The target was a WXG100 family type VII secretion target from Mycobacteriaceae.

Target sequence: MATSISAVEASQPARLVSAAADVGAMASQLDHLITTQRESIAELRDGWTGGAADAAIARGEQNLAVQEALRDKLHALQGVLASGGGQLNSARTALLDMVGDLRGQGWEISDDGVTTPPPNLSEAFRSVPQAYTLLIQRLLETYDVIDDETAHTFPIFEPGG

Starting nanobody, numbered sequentially: QVQLQESGGGSVQAGGSLKLSCAASGRTSSILLMGWFRQAPGQDREFVATISFDGGTNYADSVKGRFTISRDNAKNTGYLQMNSLKPEDTAVYYCAALLIASGRRLEDAVYWGQGTQVTVSS

A model of the two together, with the target as the first chain:
């Protein structure tokens, strides 16, 4: 997908960073719950013997394993959101600041990043429009790469091949 | 702010070669373009060559084919290789750097070195 200046401007990668904080808080709450349950199983093991006790402990340990797997998934998700969201937000800010500065000085900039300078550009600066075009297009490409890498950290499988 | 220090000037006979260097310090990550200008006594400062951060070059017609501009981004240093020098190349050579304009006009974002003398004798 070709990313454009208007698409980057409409994006809200800071919300991915906020979501990472929320997911982190969920993982922490689950970790506290797991700790409490571990303590309860340890107390049960110390004070209760027999077939019913063995069965209760085994079920509790199975339930804990499921919760630990979920906590690990929440930590992985937190990492992806924080890293990808932060990098996308940095790339967005760099792009929009540069484009805004140039437009404020009378430059025309197409949505795909091609620059046209104000009139009367000195001969010495003849390569500046192409240099800015390349810089802007590299920022757009950087945004695409980060977005694609962030998407590829989640398992996405087509059913039935 | 960027500071520029030229070196490599001197005297040579016509047909000789010199290599100028320009070391940049300060906000070097903001340098969009580096270049060389020259000024002979009683003349206006004249564009010689520029190189953008992506390697794109531009040369004054009077030096094409004889001068080669290059840059080393890791050292923040620009170079001007001057071959087949002529007496009319005699001038003070100034390094210039154009920073990414941050709310400023292009002309106001150019920073200059102090100059190095090149003298080409017959």
């Amino acid at each position: 997908m070709a990313t454009s200046i208007s698409a980057v401007e409409a994006s809200q990668p800071a919300r991915l960073v906020s979501a990472a904080a929320d997911v982190g808080a969920m993982a922490s709450q689950l970790d506290h719950l797991i700790t409490t349950q571990r303590e309860s199983i340890a107390e049960l093991r110390d004070g209760w013997t027999g077939g019913a006790a063995d069965a209760a402990i085994a079920r509790g340990e199975q339930n804990l394993a499921v919760q630990e797997a979920l906590r690990d998934k929440l930590h992985a998700l937190q990492g992806v959101l924080a890293s990808g969201g932060g990098q996308l937000n940095s790339a967005r800010t760099a792009l929009l600041d540069m484009v805004g500065d140039l437009r404020g000085q009378g430059w025309e900039i197409s949505d795909d990043g091609v620059t046209t300078p104000p009139p009367n550009l000195s001969e010495a600066f003849r390569s500046v429009p192409q240099a800015y075009t390349l810089l802007i297009q590299r920022l757009l490409e950087t945004y695409d790469v980060i977005d694609d890498e962030t998407a590829h950290t989640f398992p996405i499988f087509e059913p039935g091949g | 702010q960027v500071q520029l220090q030229e070196s490599g000037g001197g005297s040579v006979q016509a047909g000789g070669s010199l290599k100028l260097s320009c070391a940049a310090s300060g906000r070097t990550s903001s340098i969009l373009l580096m270049g060389w200008f020259r000024q002979a006594p009683g003349q206006d400062r004249e564009f010689v060559a520029t190189i953008s951060f992506d390697g794109g070059t531009n040369y004054a017609d009077s030096v094409k084919g004889r001068f080669t501009i290059s840059r080393d981004n890791a050292k923040n240093t620009g170079y001007l290789q001057m071959n087949s020098l002529k007496p009319e190349d005699t001038a003070v050579y100034y390094c210039a750097a154009l920073l990414i304009a941050s709310g400023r006009r292009l002309e106001d974002a150019v920073y200059w070195g102090q100059g190095t003398q090149v003298t080409v004798s017959s």

All structures and effects reported here are model predictions, plausible but untested by experiment.

The first mutant changed binder Leu32 to Phe, Ser52 to Asp, Asn58 to His and Gly103 to Ser. Leu32, in CDR1, had rested against target Ala131 and Tyr132; the others only grazed the target. The mutant came out far behind in the prediction and could not be placed reliably. Crowding by the larger Phe was one possible cause.

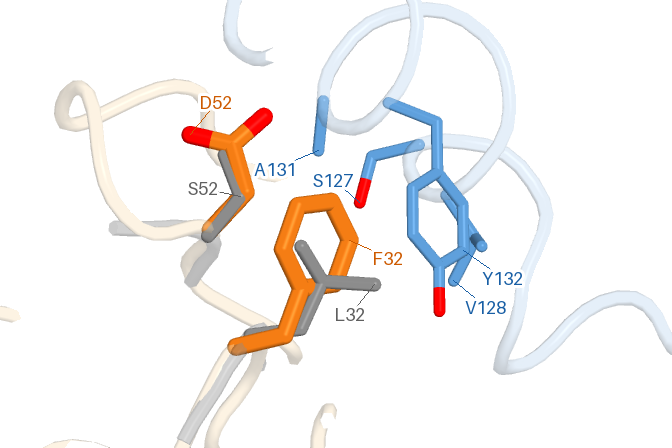
Leu32 to Phe and Ser52 to Asp on the parent's pose near target Ala131 and Tyr132, with old side chains gray, new ones orange and target residues blue. Dashes in these pictures mark polar contacts in a single prediction; the description keeps to bonds found in a majority of the models.

Phe53 to Val and Asp54 to Asn in CDR2 were combined with Arg105 to Ala and Val110 to Thr in CDR3. Phe53 had covered target Ala131 and Leu135, while the others met target Leu134, Gln105 (faintly) and Phe125, respectively. Predicted affinity fell sharply, leaving no clear binding mode, perhaps because positions 53 and 110 lost nonpolar surface.

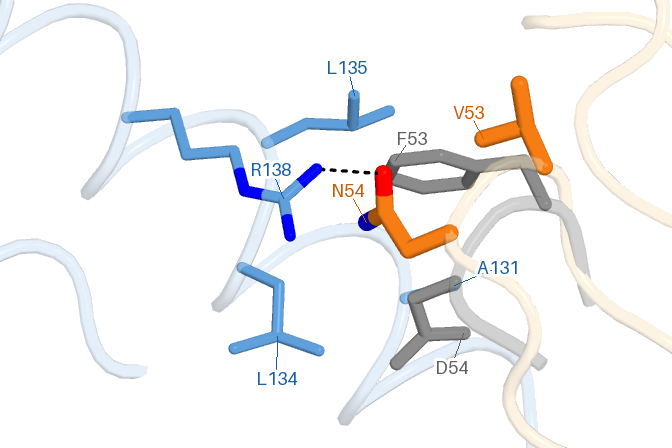
Phe53 to Val and Asp54 to Asn near target Ala131, Leu134 and Leu135.

Ser30 to Ile altered a residue with no stable partner, and Ile100 to Pro one that lay against target Leu135. The pair was predicted to be advantageous and became the parent. Pro100 kept that contact and Ile30 brushed the same leucine. Binder Leu33 gained packing against target Phe125 and Val128, and Thr50 a hydrogen bond to the target Ala124 backbone, although Asp54 loosened. Proline may have stiffened CDR3 in a suitable shape.

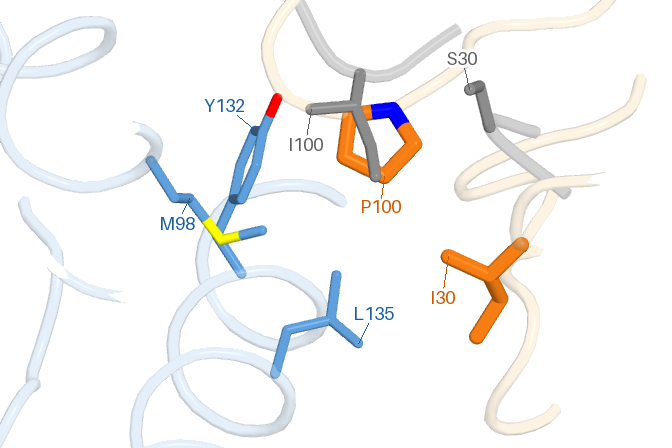
Ile100 to Pro and Ser30 to Ile near target Met98, Tyr132 and Leu135.

Leu32 to Asp, at the contact with target Ala131 and Tyr132, was paired with Ser102 to Asn, at a site that had skimmed target Asp101. By the model, this mutant was much less likely to bind. No dependable pose emerged, plausibly because burying a carboxylate against nonpolar groups is costly.

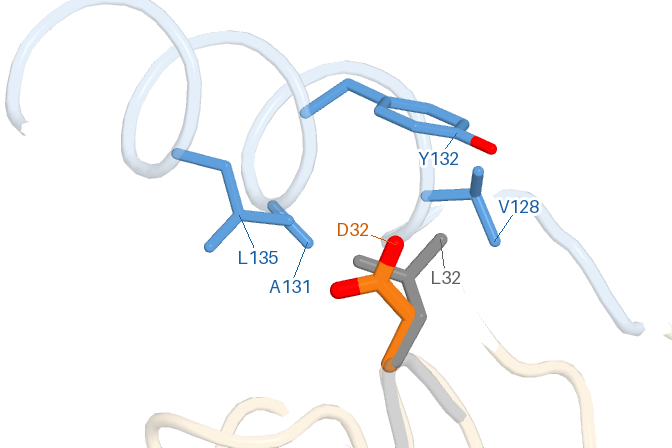
Leu32 to Asp on the parent's pose near target Ala131 and Tyr132.

The next mutant carried Phe53 to Trp and Asp54 to Asn. Phe53 had lain across target Ala131, Leu134 and Leu135, with Asp54 at the edge of that patch. Predicted affinity rose, and both mutations were kept. Trp53 retained the packing, reached target Arg138 and hydrogen-bonded to the Ala131 backbone, while Asn54 settled against target Ala131 and Leu134. The indole probably suited this helix by offering a broader face and an NH donor.

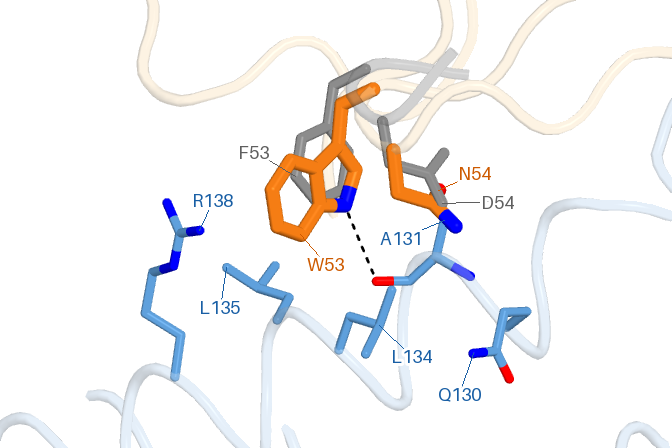
Phe53 to Trp and Asp54 to Asn near target Ala131, Leu134, Leu135 and Arg138.

Leu32 to Glu, Gly56 to Pro, Pro100 to Ala and Gly103 to His followed. Leu32 and Pro100 had packed along the target helix from Ala131 to Leu135, Gly56 had grazed target Ser127, and the Gly103 backbone had bonded to target Asp101. The set was predicted to be severely damaging and gave no credible complex. Buried charge or altered loop geometry could have been responsible.

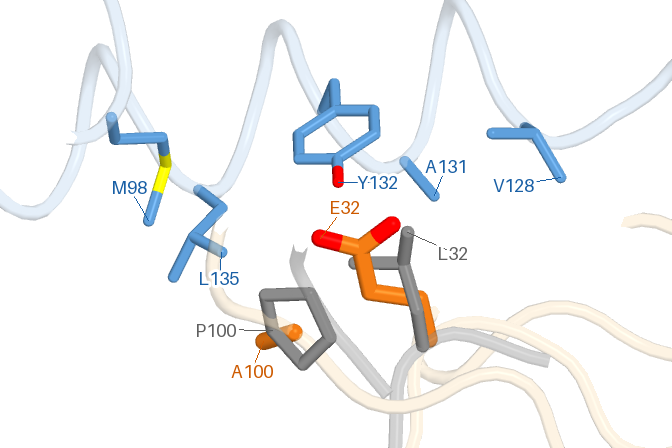
Leu32 to Glu and Pro100 to Ala on the parent's pose near target Ala131, Tyr132 and Leu135.

Another mutant combined Leu33 to Arg, Ser52 to Asn, Asn58 to Tyr and Arg104 to Lys. Leu33 had contacted target Phe125 and Val128, the Arg104 backbone had bonded to target Gln105, and the other two were peripheral. Modelled affinity dropped steeply. The pose was unresolved, possibly because Arg33 brought charge into a hydrophobic patch.

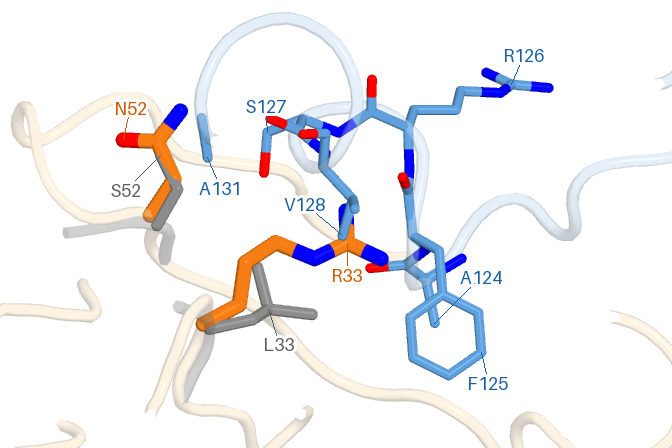
Leu33 to Arg and Ser52 to Asn on the parent's pose near target Phe125, Ser127 and Val128.

Ser102 to Val and Val110 to Leu changed a faint contact with target Asp101 and a firmer one with target Phe125. They were predicted to be tolerated, without gain, and the parent stayed. Leu110 preserved the packing, as might be expected of a similar side chain. Backbone hydrogen bonds from Val102 to target Asp101 and from Pro100 to target Tyr132 brought no evident benefit.

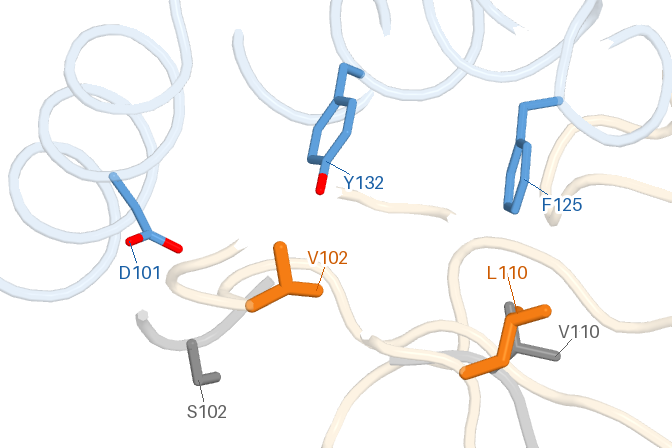
Val110 to Leu and Ser102 to Val near target Asp101, Phe125 and Tyr132.

Leu32 to Lys was tested with Gly56 to Tyr, Tyr59 to Trp and Arg104 to Leu. The main existing contacts were Leu32 with target Ala131 and Tyr132, and the Arg104 backbone with target Gln105. The mutant came out about level in the prediction and was not retained. It adopted a different pose, with Lys32 disengaged, the backbone bond intact and Tyr56 against target Arg138, Leu139 and Thr142. These new contacts may have offset the loss of Leu32.

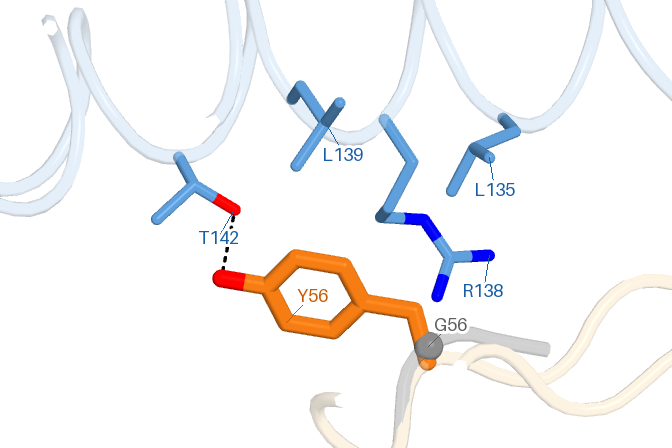
Gly56 to Tyr near target Arg138, Leu139 and Thr142, with the parent laid onto the mutant's pose.

In CDR3, Pro100 to Tyr and Leu106 to Met replaced residues lying against target Leu135 and against target Phe125 and Val128, respectively. Binding became far less likely, by the model. Tyr100 moved to target Met98 and binder Ile30 also lost Leu135, although Met106 added target Leu121. Uncovering Leu135 may have outweighed the gains.

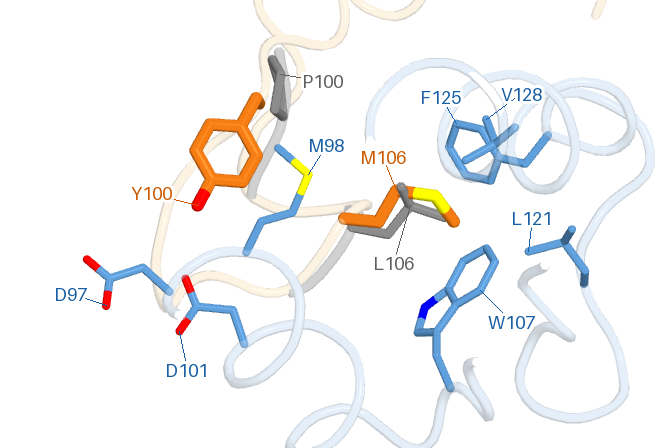
Leu106 to Met and Pro100 to Tyr near target Met98, Leu121 and Phe125.

Asn54 to His, facing target Ala131 and Leu134, accompanied Leu98 to Arg, facing target Phe125 and Val128. This mutant fell well behind in the prediction and lacked a trustworthy pose. The bulky guanidinium group may have fitted poorly beside those nonpolar residues.

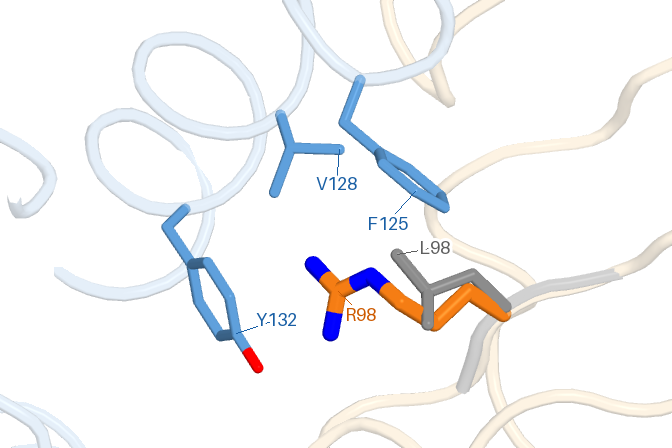
Leu98 to Arg on the parent's pose near target Phe125, Val128 and Tyr132.

Leu98 to Lys, Ala101 to Val, Ala109 to Ser and Val110 to Leu were then introduced together. Leu98 and Val110 had shared target Phe125, the Ala101 backbone had bonded to target Tyr132, and Ala109 had no lasting contact. Predicted affinity increased, making this the parent. Lys98 lay against target Tyr132 and hydrogen-bonded to it, Val101 met target Met98 and Asp101, and binder Pro100 took over the backbone bond. Lysine's flexible stem and terminal donor plausibly suited the tyrosine, though its contribution was not isolated.

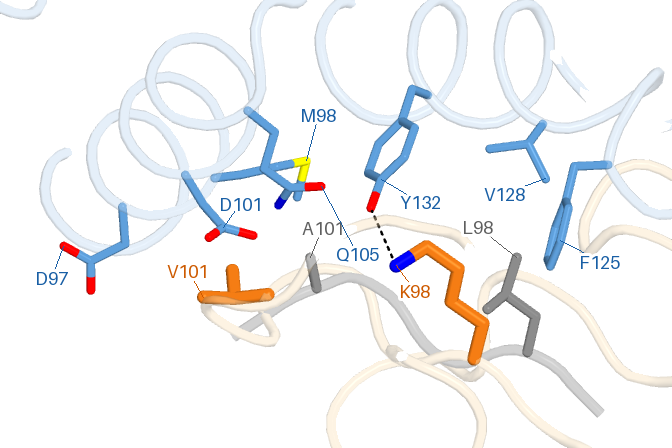
Ala101 to Val and Leu98 to Lys near target Met98, Asp101 and Tyr132.

Leu33 to Tyr, Thr50 to Pro, Lys98 to Glu and Leu110 to Arg altered residues that together held target Ala124, Phe125, Val128 and Tyr132. The combination was predicted to be highly damaging, with no settled pose. Disruption of both hydrogen bonding and hydrophobic packing was a likely reason.

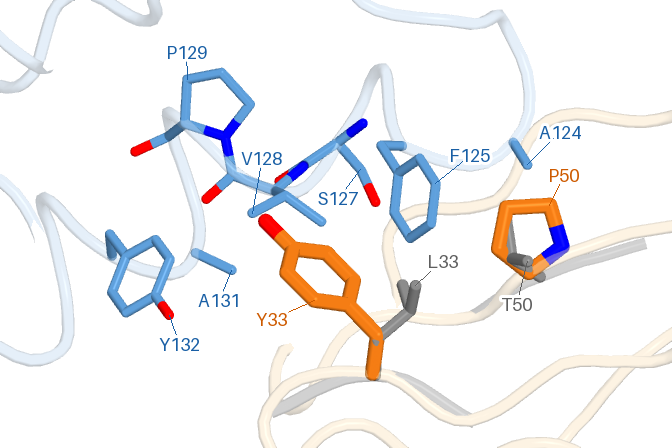
Leu33 to Tyr and Thr50 to Pro on the parent's pose near target Ala124, Phe125 and Val128.

Lys98 to Tyr and Ser102 to Thr replaced hydrogen-bond partners of target Tyr132 and Asp101, respectively. Computed affinity fell greatly, and the binder's position became uncertain. Because Ser102 had bonded through its backbone, the rigid ring at 98 seemed the likelier cause.

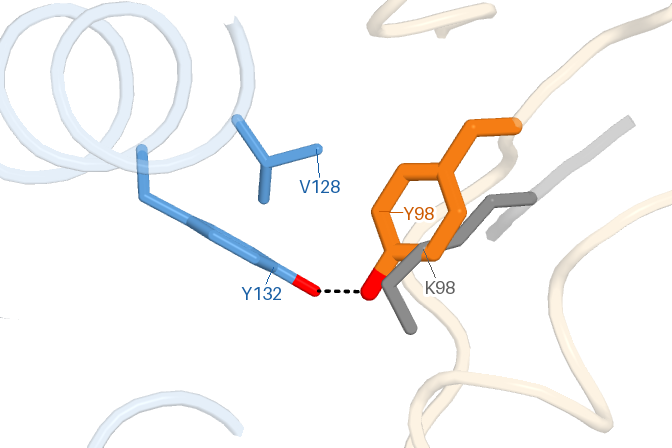
Lys98 to Tyr near target Val128 and Tyr132.

Ser52 to Thr and Tyr59 to Asp changed CDR2 residues in light contact with target Ser127 and Ala131, and with target Glu123. Predicted affinity was essentially unchanged, so the parent was kept. Thr52 fitted more closely against target Ser127, Val128 and Ala131, but binder Leu106 lost target Leu121, perhaps cancelling any gain.

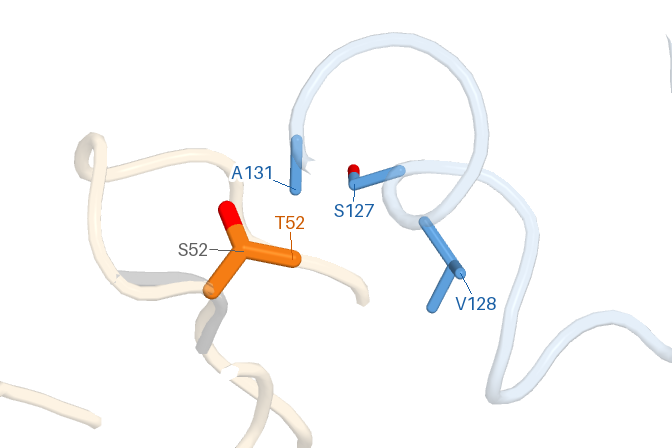
Ser52 to Thr near target Ser127, Val128 and Ala131.

Ile30 to Thr, Asn54 to Asp, Asn58 to Lys and Leu110 to Trp affected contacts with target Leu135, Ala131 and Leu134, Ser127, and Phe125, in that order. The mutant trailed far behind in the prediction. Thr30 disengaged, Asp54 kept only target Leu134, and Lys58 traded a hydrogen bond for packing against target Arg126. Binder Lys98 also lost its bond to target Tyr132, so the damage was probably cumulative.

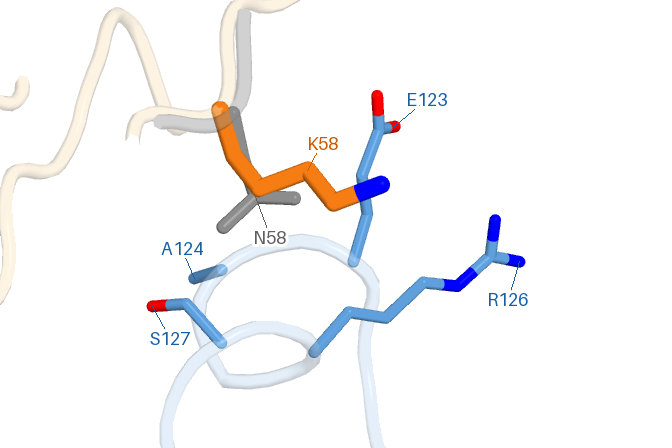
Asn58 to Lys near target Glu123, Arg126 and Ser127.

Leu32 to Val was combined with Ser52 to Leu, Val101 to Asn and Arg104 to Thr. Leu32 had contacted target Ala131 and Tyr132, Ser52 had brushed the same helix, and the CDR3 pair had met target Met98, Asp101 and Gln105. Predicted affinity fell markedly, and no reliable pose remained. Reduced nonpolar contact at 32 and 101, or crowding at 52, may have contributed.

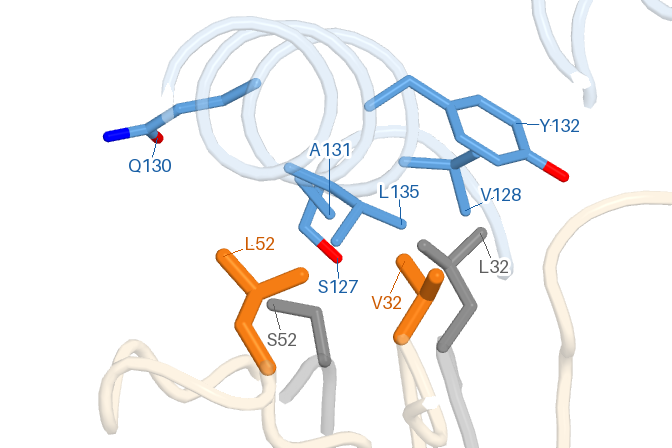
Leu32 to Val and Ser52 to Leu near target Ser127, Ala131 and Tyr132.

Asn58 to Ala and Leu110 to Val changed the residues bonded to target Ser127 and resting on target Phe125. This mutant was much less likely to bind, by the model. Both contacts disappeared, the pose shifted and binder Lys98 lost its hydrogen bond. Valine had served at 110 in earlier parents, which pointed tentatively to the loss of Asn58.

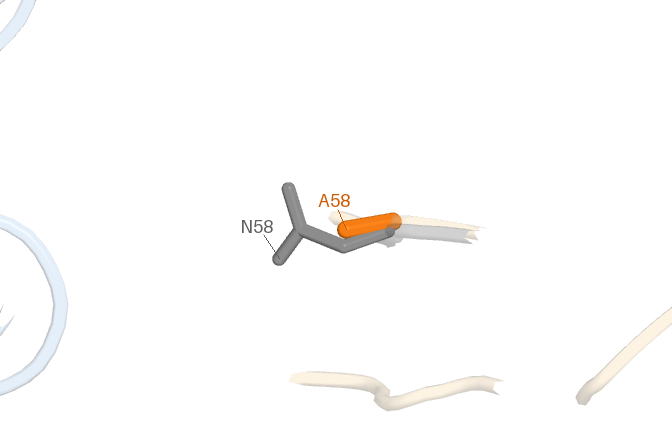
Asn58 to Ala, with the parent laid onto the mutant's pose and no target residue near enough to draw.

The best design came out far ahead of the starting nanobody in the prediction, with a confidently modelled interface. It carried Ser30 to Ile, Phe53 to Trp, Asp54 to Asn, Leu98 to Lys, Ile100 to Pro, Ala101 to Val, Ala109 to Ser and Val110 to Leu.

Final sequence: QVQLQESGGGSVQAGGSLKLSCAASGRTSIILLMGWFRQAPGQDREFVATISWNGGTNYADSVKGRFTISRDNAKNTGYLQMNSLKPEDTAVYYCAAKLPVSGRRLEDSLYWGQGTQVTVSS

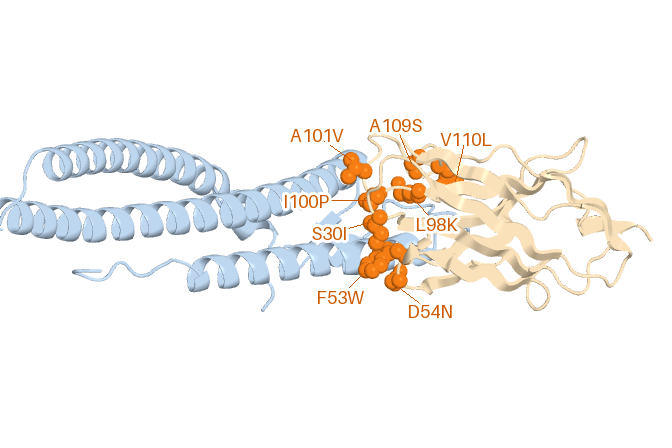
The final complex, with the target pale blue, the binder pale orange and the mutated side chains as orange spheres.

Overall, the predictions favored nonpolar coverage of target Phe125, Val128, Ala131, Tyr132 and Leu135, supplied by binder leucines at 32, 33, 106 and 110, together with Ile30, Pro100 and a large aromatic at 53. They also favored hydrogen-bonding side chains at binder Thr50, Trp53, Asn58 and Lys98, and a CDR3 backbone able to reach target Asp101, Gln105 and Tyr132. Changes to avoid, judged only from combined mutations, included acidic residues at binder position 32, Arg or Tyr at 33 or 98, a small side chain at 53, Ala or Tyr at 100, and replacement of Asn58.